Client: The target is a bacterial MmcQ/YjbR family DNA-binding protein.

Target sequence: MTFDEVRQIVLAWRGVEEGTSYGTPALKVRRKILARLREDGDTLVVKGVGPDERAWLIESEPDVYYVTDHYVGWPIVLVRLSAASPDAVTNLLRREWEAIVPAKWREAGDAS

Starting minibinder: QTLEELIVRAERFKERQSARFYRRYKAASAARRKVLAREHLARIEREFERLLRRSRQKAKMAEFLADRLMDVLEFLYEHGLIKR

The two are predicted to dock like this:
């Protein structure tokens, strides 16, 4: 998938806005970054992924998921969008969105 | 000041300071970039410390600030501009 596809999906969610972070696009909700595009235009920094889950993702699909040394202690995974399943990326981002927003946003639904 | 007011101030400061740093960073030599990066990180840390001291909800504020600092550190470490 591409970042444009990520953008189209995620900007439809309540409270999501696009900004920039050091010259590249970032998707935010309630002033927290959900995801940021790296300078290569293909790698998405995805937050809310703990070390055990990250390790499993990397082991299962090492062509898609990775992490750099400075991130090992932080709850993130790096995703190569060109190799990634749209459903997998959307599910990770939706989970973090749900962790950030008030419960009433989730119950009211995104489509209204 | 409320937690929300301090959060807005922290985010606004980080946004302005990061934009200023990035413009200078793009125009700079490799050696200059490392100097700019250390100054940028120091400015962010100093302001975050100031705002944390003003907060009545230290734990919640610290969690927010650590999350915002991660974005700064991500850029600086990925580009070899600082080390731990």
């Amino acid at each position: 998938m591409t970042f444009d596809e990520v953008r189209q999906i995620v900007l439809a969610w309540r409270g999501v806005e696009e900004g920039t972070s050091y010259g590249t696009p970032a998707l935010k909700v309630r002033r927290k970054i959900l995801a940021r595009l790296r300078e290569d235009g293909d790698t998405l920094v995805v937050k809310g992924v703990g070390p055990d889950e990250r390790a499993w993702l990397i082991e299962s699909e090492p062509d898609v998921y990775y992490v750099t040394d400075h991130y090992v202690g932080w709850p993130i995974v790096l995703v190569r969008l060109s190799a990634a399943s749209p459903d997998a990326v959307t599910n990770l981002l939706r989970r973090e969105w749900e962790a950030i927003v008030p419960a009433k946003w989730r119950e009211a639904g995104d489509a209204s | 000041q409320t937690l929300e007011e301090l959060i807005v101030r922290a985010e606004r400061f980080k946004e302005r300071q990061s934009a200023r740093f990035y413009r200078r960073y793009k125009a700079a030599s490799a050696a200059r970039r490392k100097v700019l990066a250390r100054e940028h990180l120091a400015r962010i840390e100093r302001e975050f410390e100031r705002l944390l001291r003003r907060s009545r909800q230290k734990a919640k504020m610290a969690e927010f600030l650590a999350d915002r600092l991660m974005d700064v550190l991500e850029f600086l470490y990925e580009h070899g501009l600082i080390k731990r």

Consultant: Every structure and binding effect discussed here is inferred by computation rather than measured.

Client: What does H40L do in the binder's second helix?

Consultant: It is computed to be unfavorable. H40 hydrogen-bonds to target Y22 and rests against it, while the leucine variant has no reliable placement on the target. Leucine cannot make that bond, which may explain the loss.

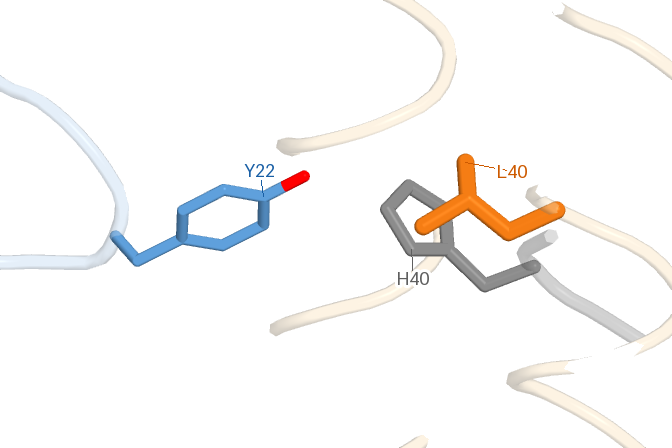
H40L beside target Y22, with the old side chain gray, the new one orange and target residues blue. Only one of the repeated predictions is pictured each time, with dashes for its possible hydrogen bonds; the text follows the consensus of the predictions, so the two can differ.

Client: And S18E, in the first helix?

Consultant: The prediction is level, so the starting design remains the current lead. Serine touches and hydrogen-bonds to target Y22; glutamate touches target S21 and Y22 and bonds to the Y22 backbone. Elsewhere, binder D67 and M70 lose contact with target K47, possibly offsetting the added reach.

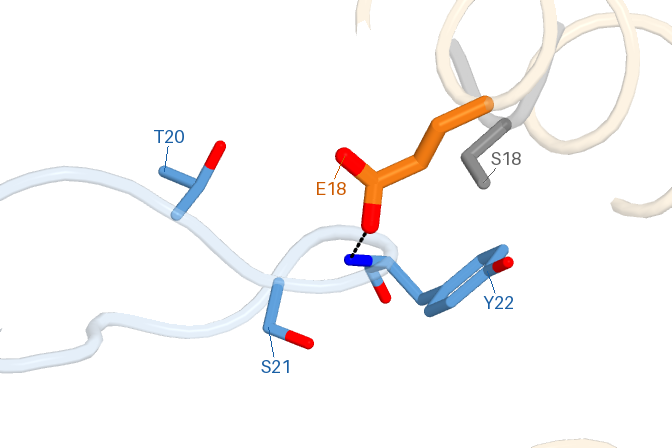
S18E with target T20, S21 and Y22.

Client: How does Y77R/E78R fare in the third helix?

Consultant: The modelled interface deteriorates. Both original residues lie against target H70, and E78 also pairs with target R38 and hydrogen-bonds to T68 and H70. The variant's position is uncertain. Added positive charge near R38 may be repelled, but neither substitution can be blamed alone.

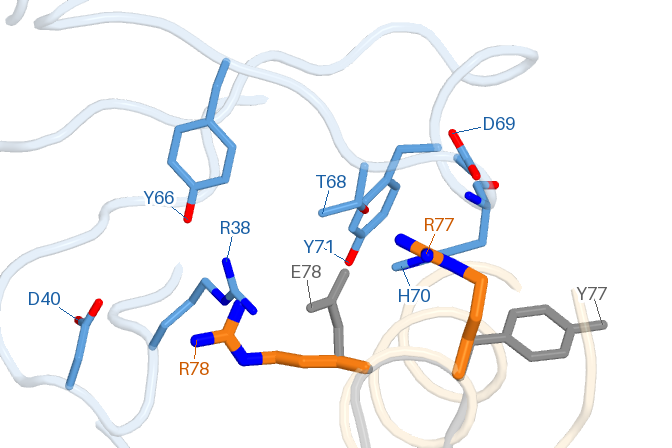
Y77R/E78R laid onto the earlier pose, with target R38, D40, Y66, T68, D69, H70 and Y71.

Client: What about E49A?

Consultant: It is computed to be neutral. Neither side chain at this second-helix position holds a target contact, and binder E78 lets go of target H70 without evident cost.

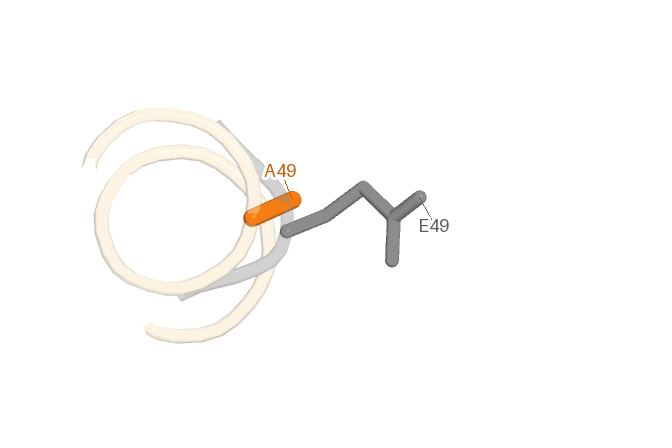
E49A, with no target residue close enough to draw.

Client: The next round is F21Y.

Consultant: The modelled interface is about as good as before. Either ring sits against target Y22 from the first helix, so the added hydroxyl appears to offer little.

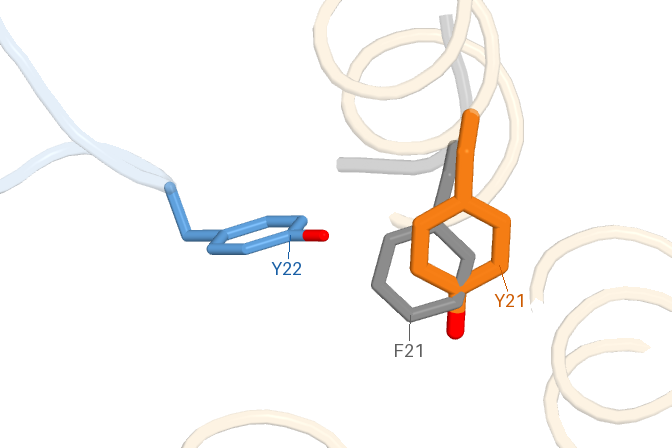
F21Y beside target Y22.

Client: And Y22F, at the binder's own Y22?

Consultant: That ties by the score. Phenylalanine keeps tyrosine's contacts with target Y22 and G23, suggesting that the binder's hydroxyl is dispensable.

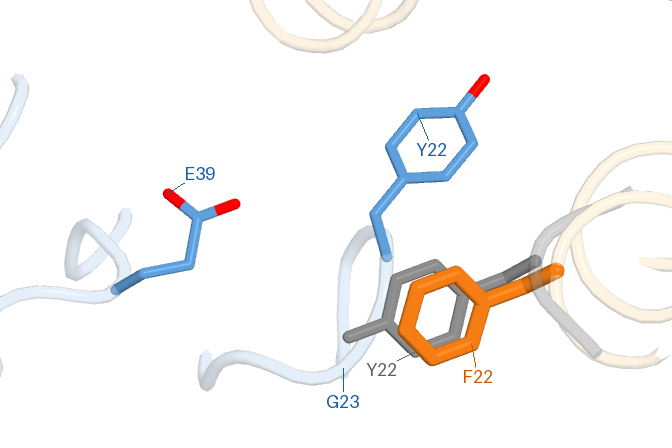
Binder Y22F with target Y22, G23 and E39.

Client: What happens with Y22L?

Consultant: There is no clear predicted change. Leucine gives up target G23 but still meets target Y22, so a nonaromatic hydrophobic side chain seems sufficient here.

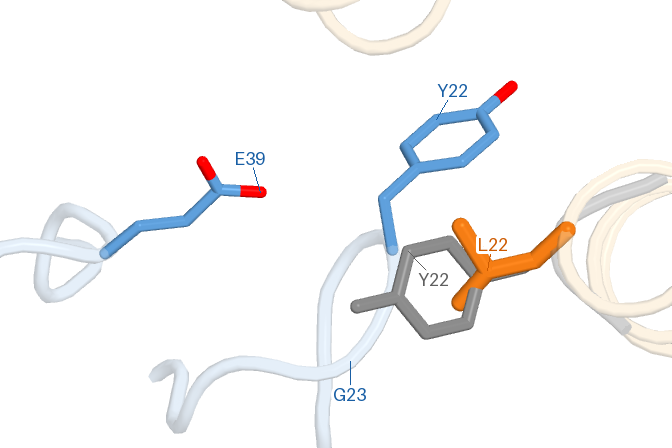
Binder Y22L with target Y22, G23 and E39.

Client: How about E74K/F75R, in the third helix?

Consultant: That is a large predicted loss. E74 forms a salt bridge with target R36, touches V45 and hydrogen-bonds to Y71, while F75 leans on target Y22. No dependable arrangement emerges for the variant. Lysine may repel R36 and arginine may spoil the ring packing, but this round cannot separate the two.

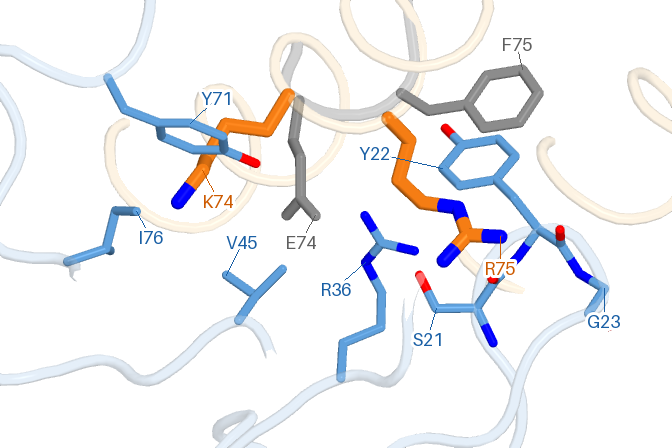
E74K/F75R laid onto the earlier pose, with target residues including Y22, R36, V45 and Y71.

Client: What does A37G do?

Consultant: It is even with the current lead by the score. Neither residue steadily engages the target. Glycine often loosens a helix, but no penalty shows at this spot in the second one.

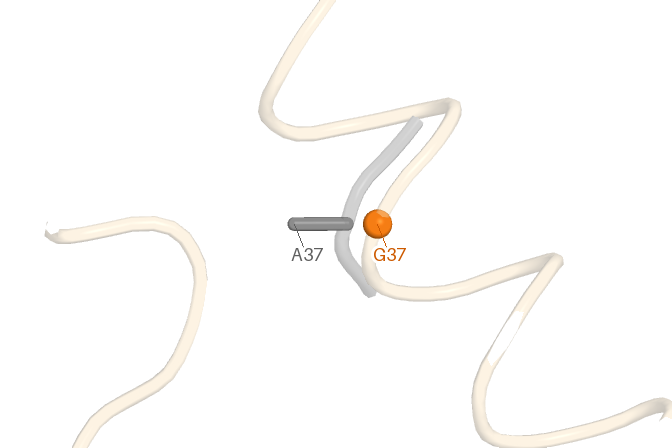
A37G, with no target residue within drawing range.

Client: And S18A?

Consultant: The prediction hardly moves. Alanine loses serine's hydrogen bond to target Y22 but stays against it, and binder V72 now joins it there. That bond seems unnecessary.

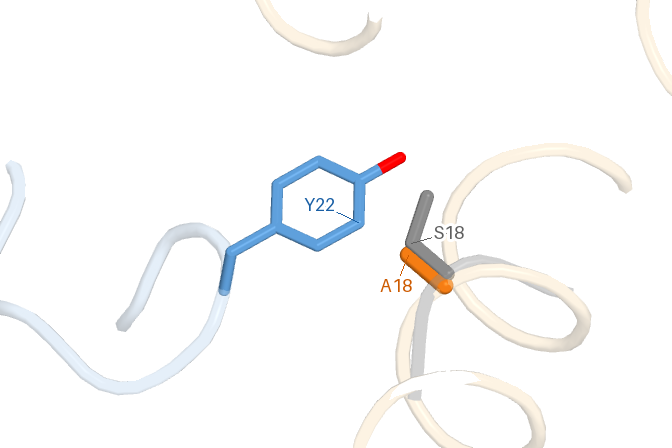
S18A next to target Y22.

Client: What comes of E11A, in the first helix?

Consultant: The modelled interface improves, making this the current lead. Glutamate only grazes target K28 and R31, whereas alanine settles against R31. Binder F64 gains contact with target K32, binder Y77 with target W74, and binder E78 switches its salt bridge from target R38 to R36, though some other packing is lost. The smaller side chain may let the helices seat better.

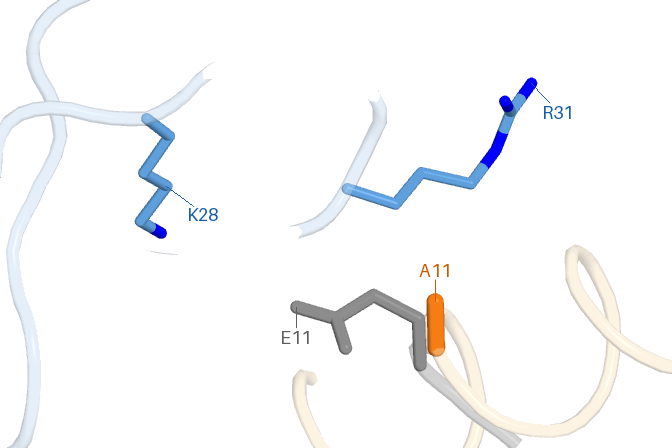
E11A with target K28 and R31.

Client: On that background, how does E74I do?

Consultant: It is superior by the score and is carried forward. In the E11A design, E74 pairs with target R36 and R38 and touches V45 and Y71. Isoleucine instead lies against target Y71 and W74, while binder E78 now pairs with both arginines. A hydrophobic side chain plausibly suits those rings, with E78 still answering the charge. This suggests that losing the glutamate is not in itself the trouble with E74K/F75R.

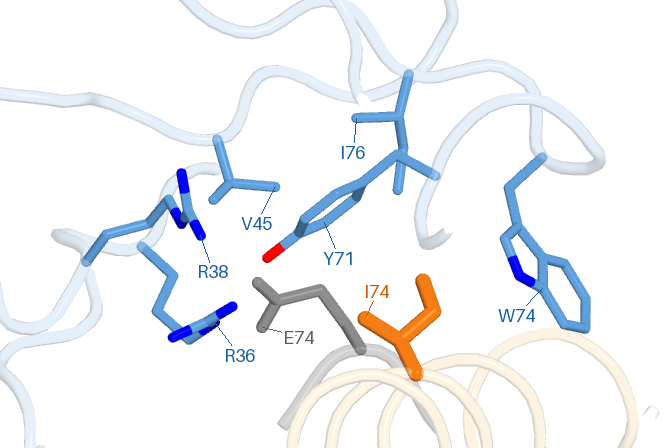
E74I among target R36, R38, V45, Y71, W74 and I76.

Client: What about E4D/V8A, early in the first helix?

Consultant: The pair is computed to be neutral and is not kept. E4 only brushes target R30 and R31, and aspartate makes no lasting contact. V8 rests on R31, which alanine scarcely reaches. These contacts appear to contribute little.

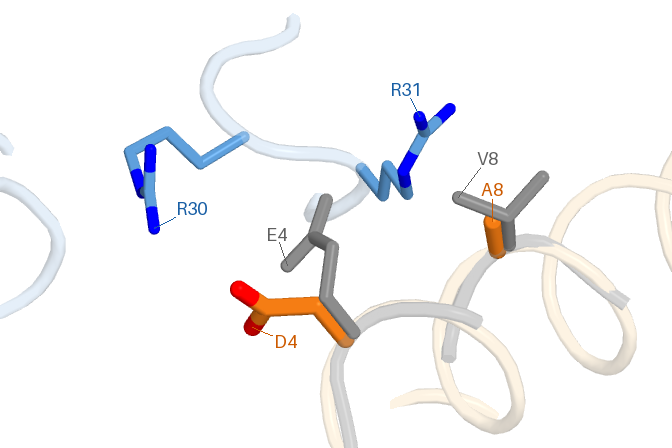
E4D/V8A near target R30 and R31.

Client: And R12D/R68Q?

Consultant: It brings a predicted gain, and both substitutions enter the current lead. In the first helix, R12 has no stable partner, but D12 forms a salt bridge with target R31. In the third, Q68 keeps arginine's hydrogen bond to the R31 backbone while removing a positive charge near target K47. Both changes plausibly suit this basic surface, though their separate shares are unknown.

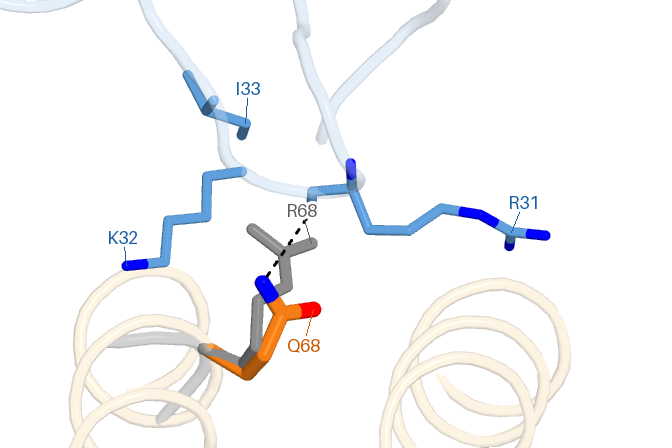
R68Q with target R31, K32 and I33.

Client: How does A19R/E49A compare?

Consultant: It comes out equivalent by the score. These positions, in the first and second helices, have no persistent target contact before or after.

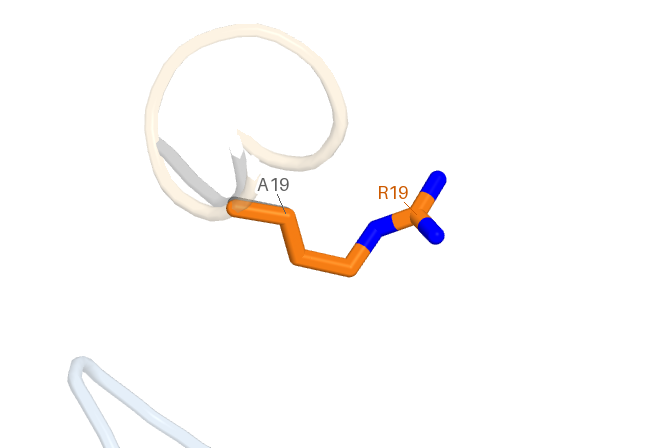
A19R, with no target residue near enough to show.

Client: What does Q17E change?

Consultant: Predicted binding stays about the same. Neither side chain engages the target from this first-helix site, so the added negative charge apparently has no partner.

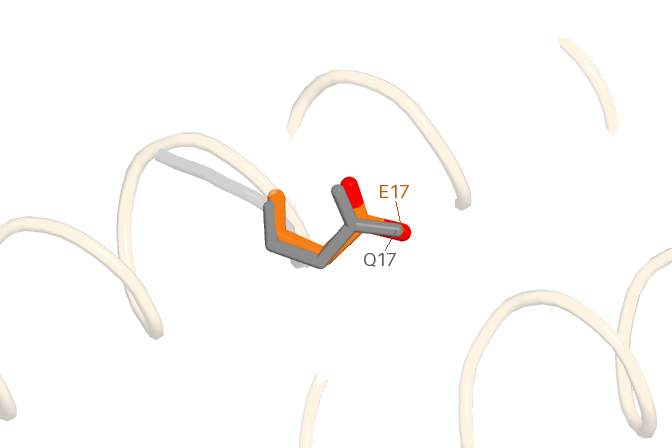
Q17E, with no target residue in drawing range.

Client: What about A37G on the current lead?

Consultant: It is again computed to be neutral, with neither alanine nor glycine holding on to the target.

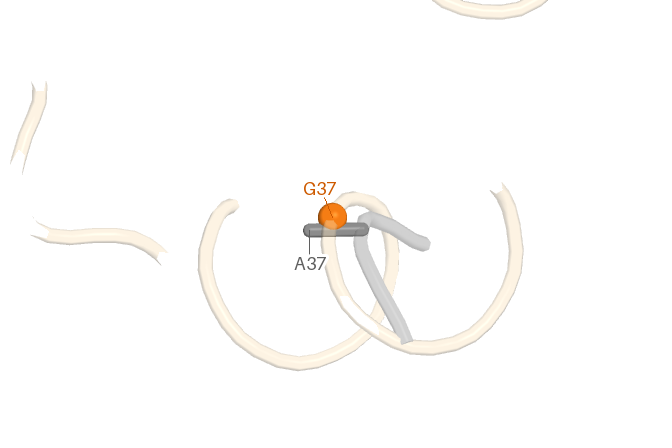
A37G, with no target residue close enough to appear.

Client: And E78I?

Consultant: The modelled interface neither improves nor deteriorates, so E78 stays. Isoleucine gives up the salt bridges to target R36 and R38 and a hydrogen bond to Y71, but still lies against H70 and Y71. Binder M70 also picks up target P75. Packing may compensate for the polar bonds, although the contacts alone do not settle that.

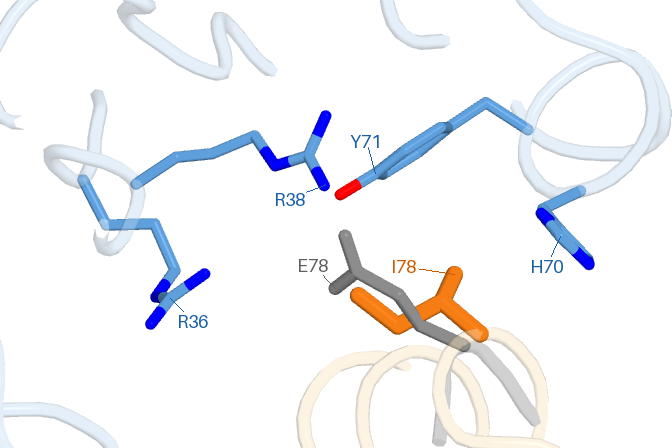
E78I with target R36, R38, H70 and Y71.

Client: Which design is best overall?

Consultant: The one carrying E11A/R12D/R68Q/E74I. It shows a large predicted gain over the start, and its interface is modelled with confidence.

Its sequence is: QTLEELIVRAADFKERQSARFYRRYKAASAARRKVLAREHLARIEREFERLLRRSRQKAKMAEFLADQLMDVLIFLYEHGLIKR

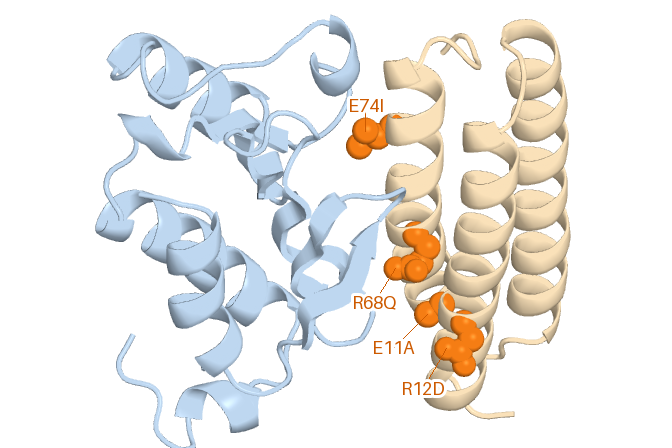
The whole final complex, with the target pale blue, the binder pale orange and side chains that differ from the start as orange spheres.

Client: So what does this target want from a binder?

Consultant: Along the target's basic K28, R31, K32 and K47, the predictions favor a small residue at binder position 11, and an acid at 12 together with a neutral hydrogen-bonding residue at 68. Binder E15, D67 and D71 supply further salt bridges, though they are never varied. Against target Y71 and W74, the predictions favor hydrophobic isoleucine at 74, with binder M70 and L73 also covering W74. Position 78 accepts glutamate or isoleucine, both of which meet target H70 and Y71.

Target Y22 is surrounded by binder positions 18, 21, 22, 40 and 75. Position 18 is tolerant, 21 takes phenylalanine or tyrosine, and 22 takes either of those or leucine, while histidine is favored over leucine at 40. The predictions argue against placing pairs of positive residues at 74 and 75 or at 77 and 78, on the stretch of helix facing target R36 and R38.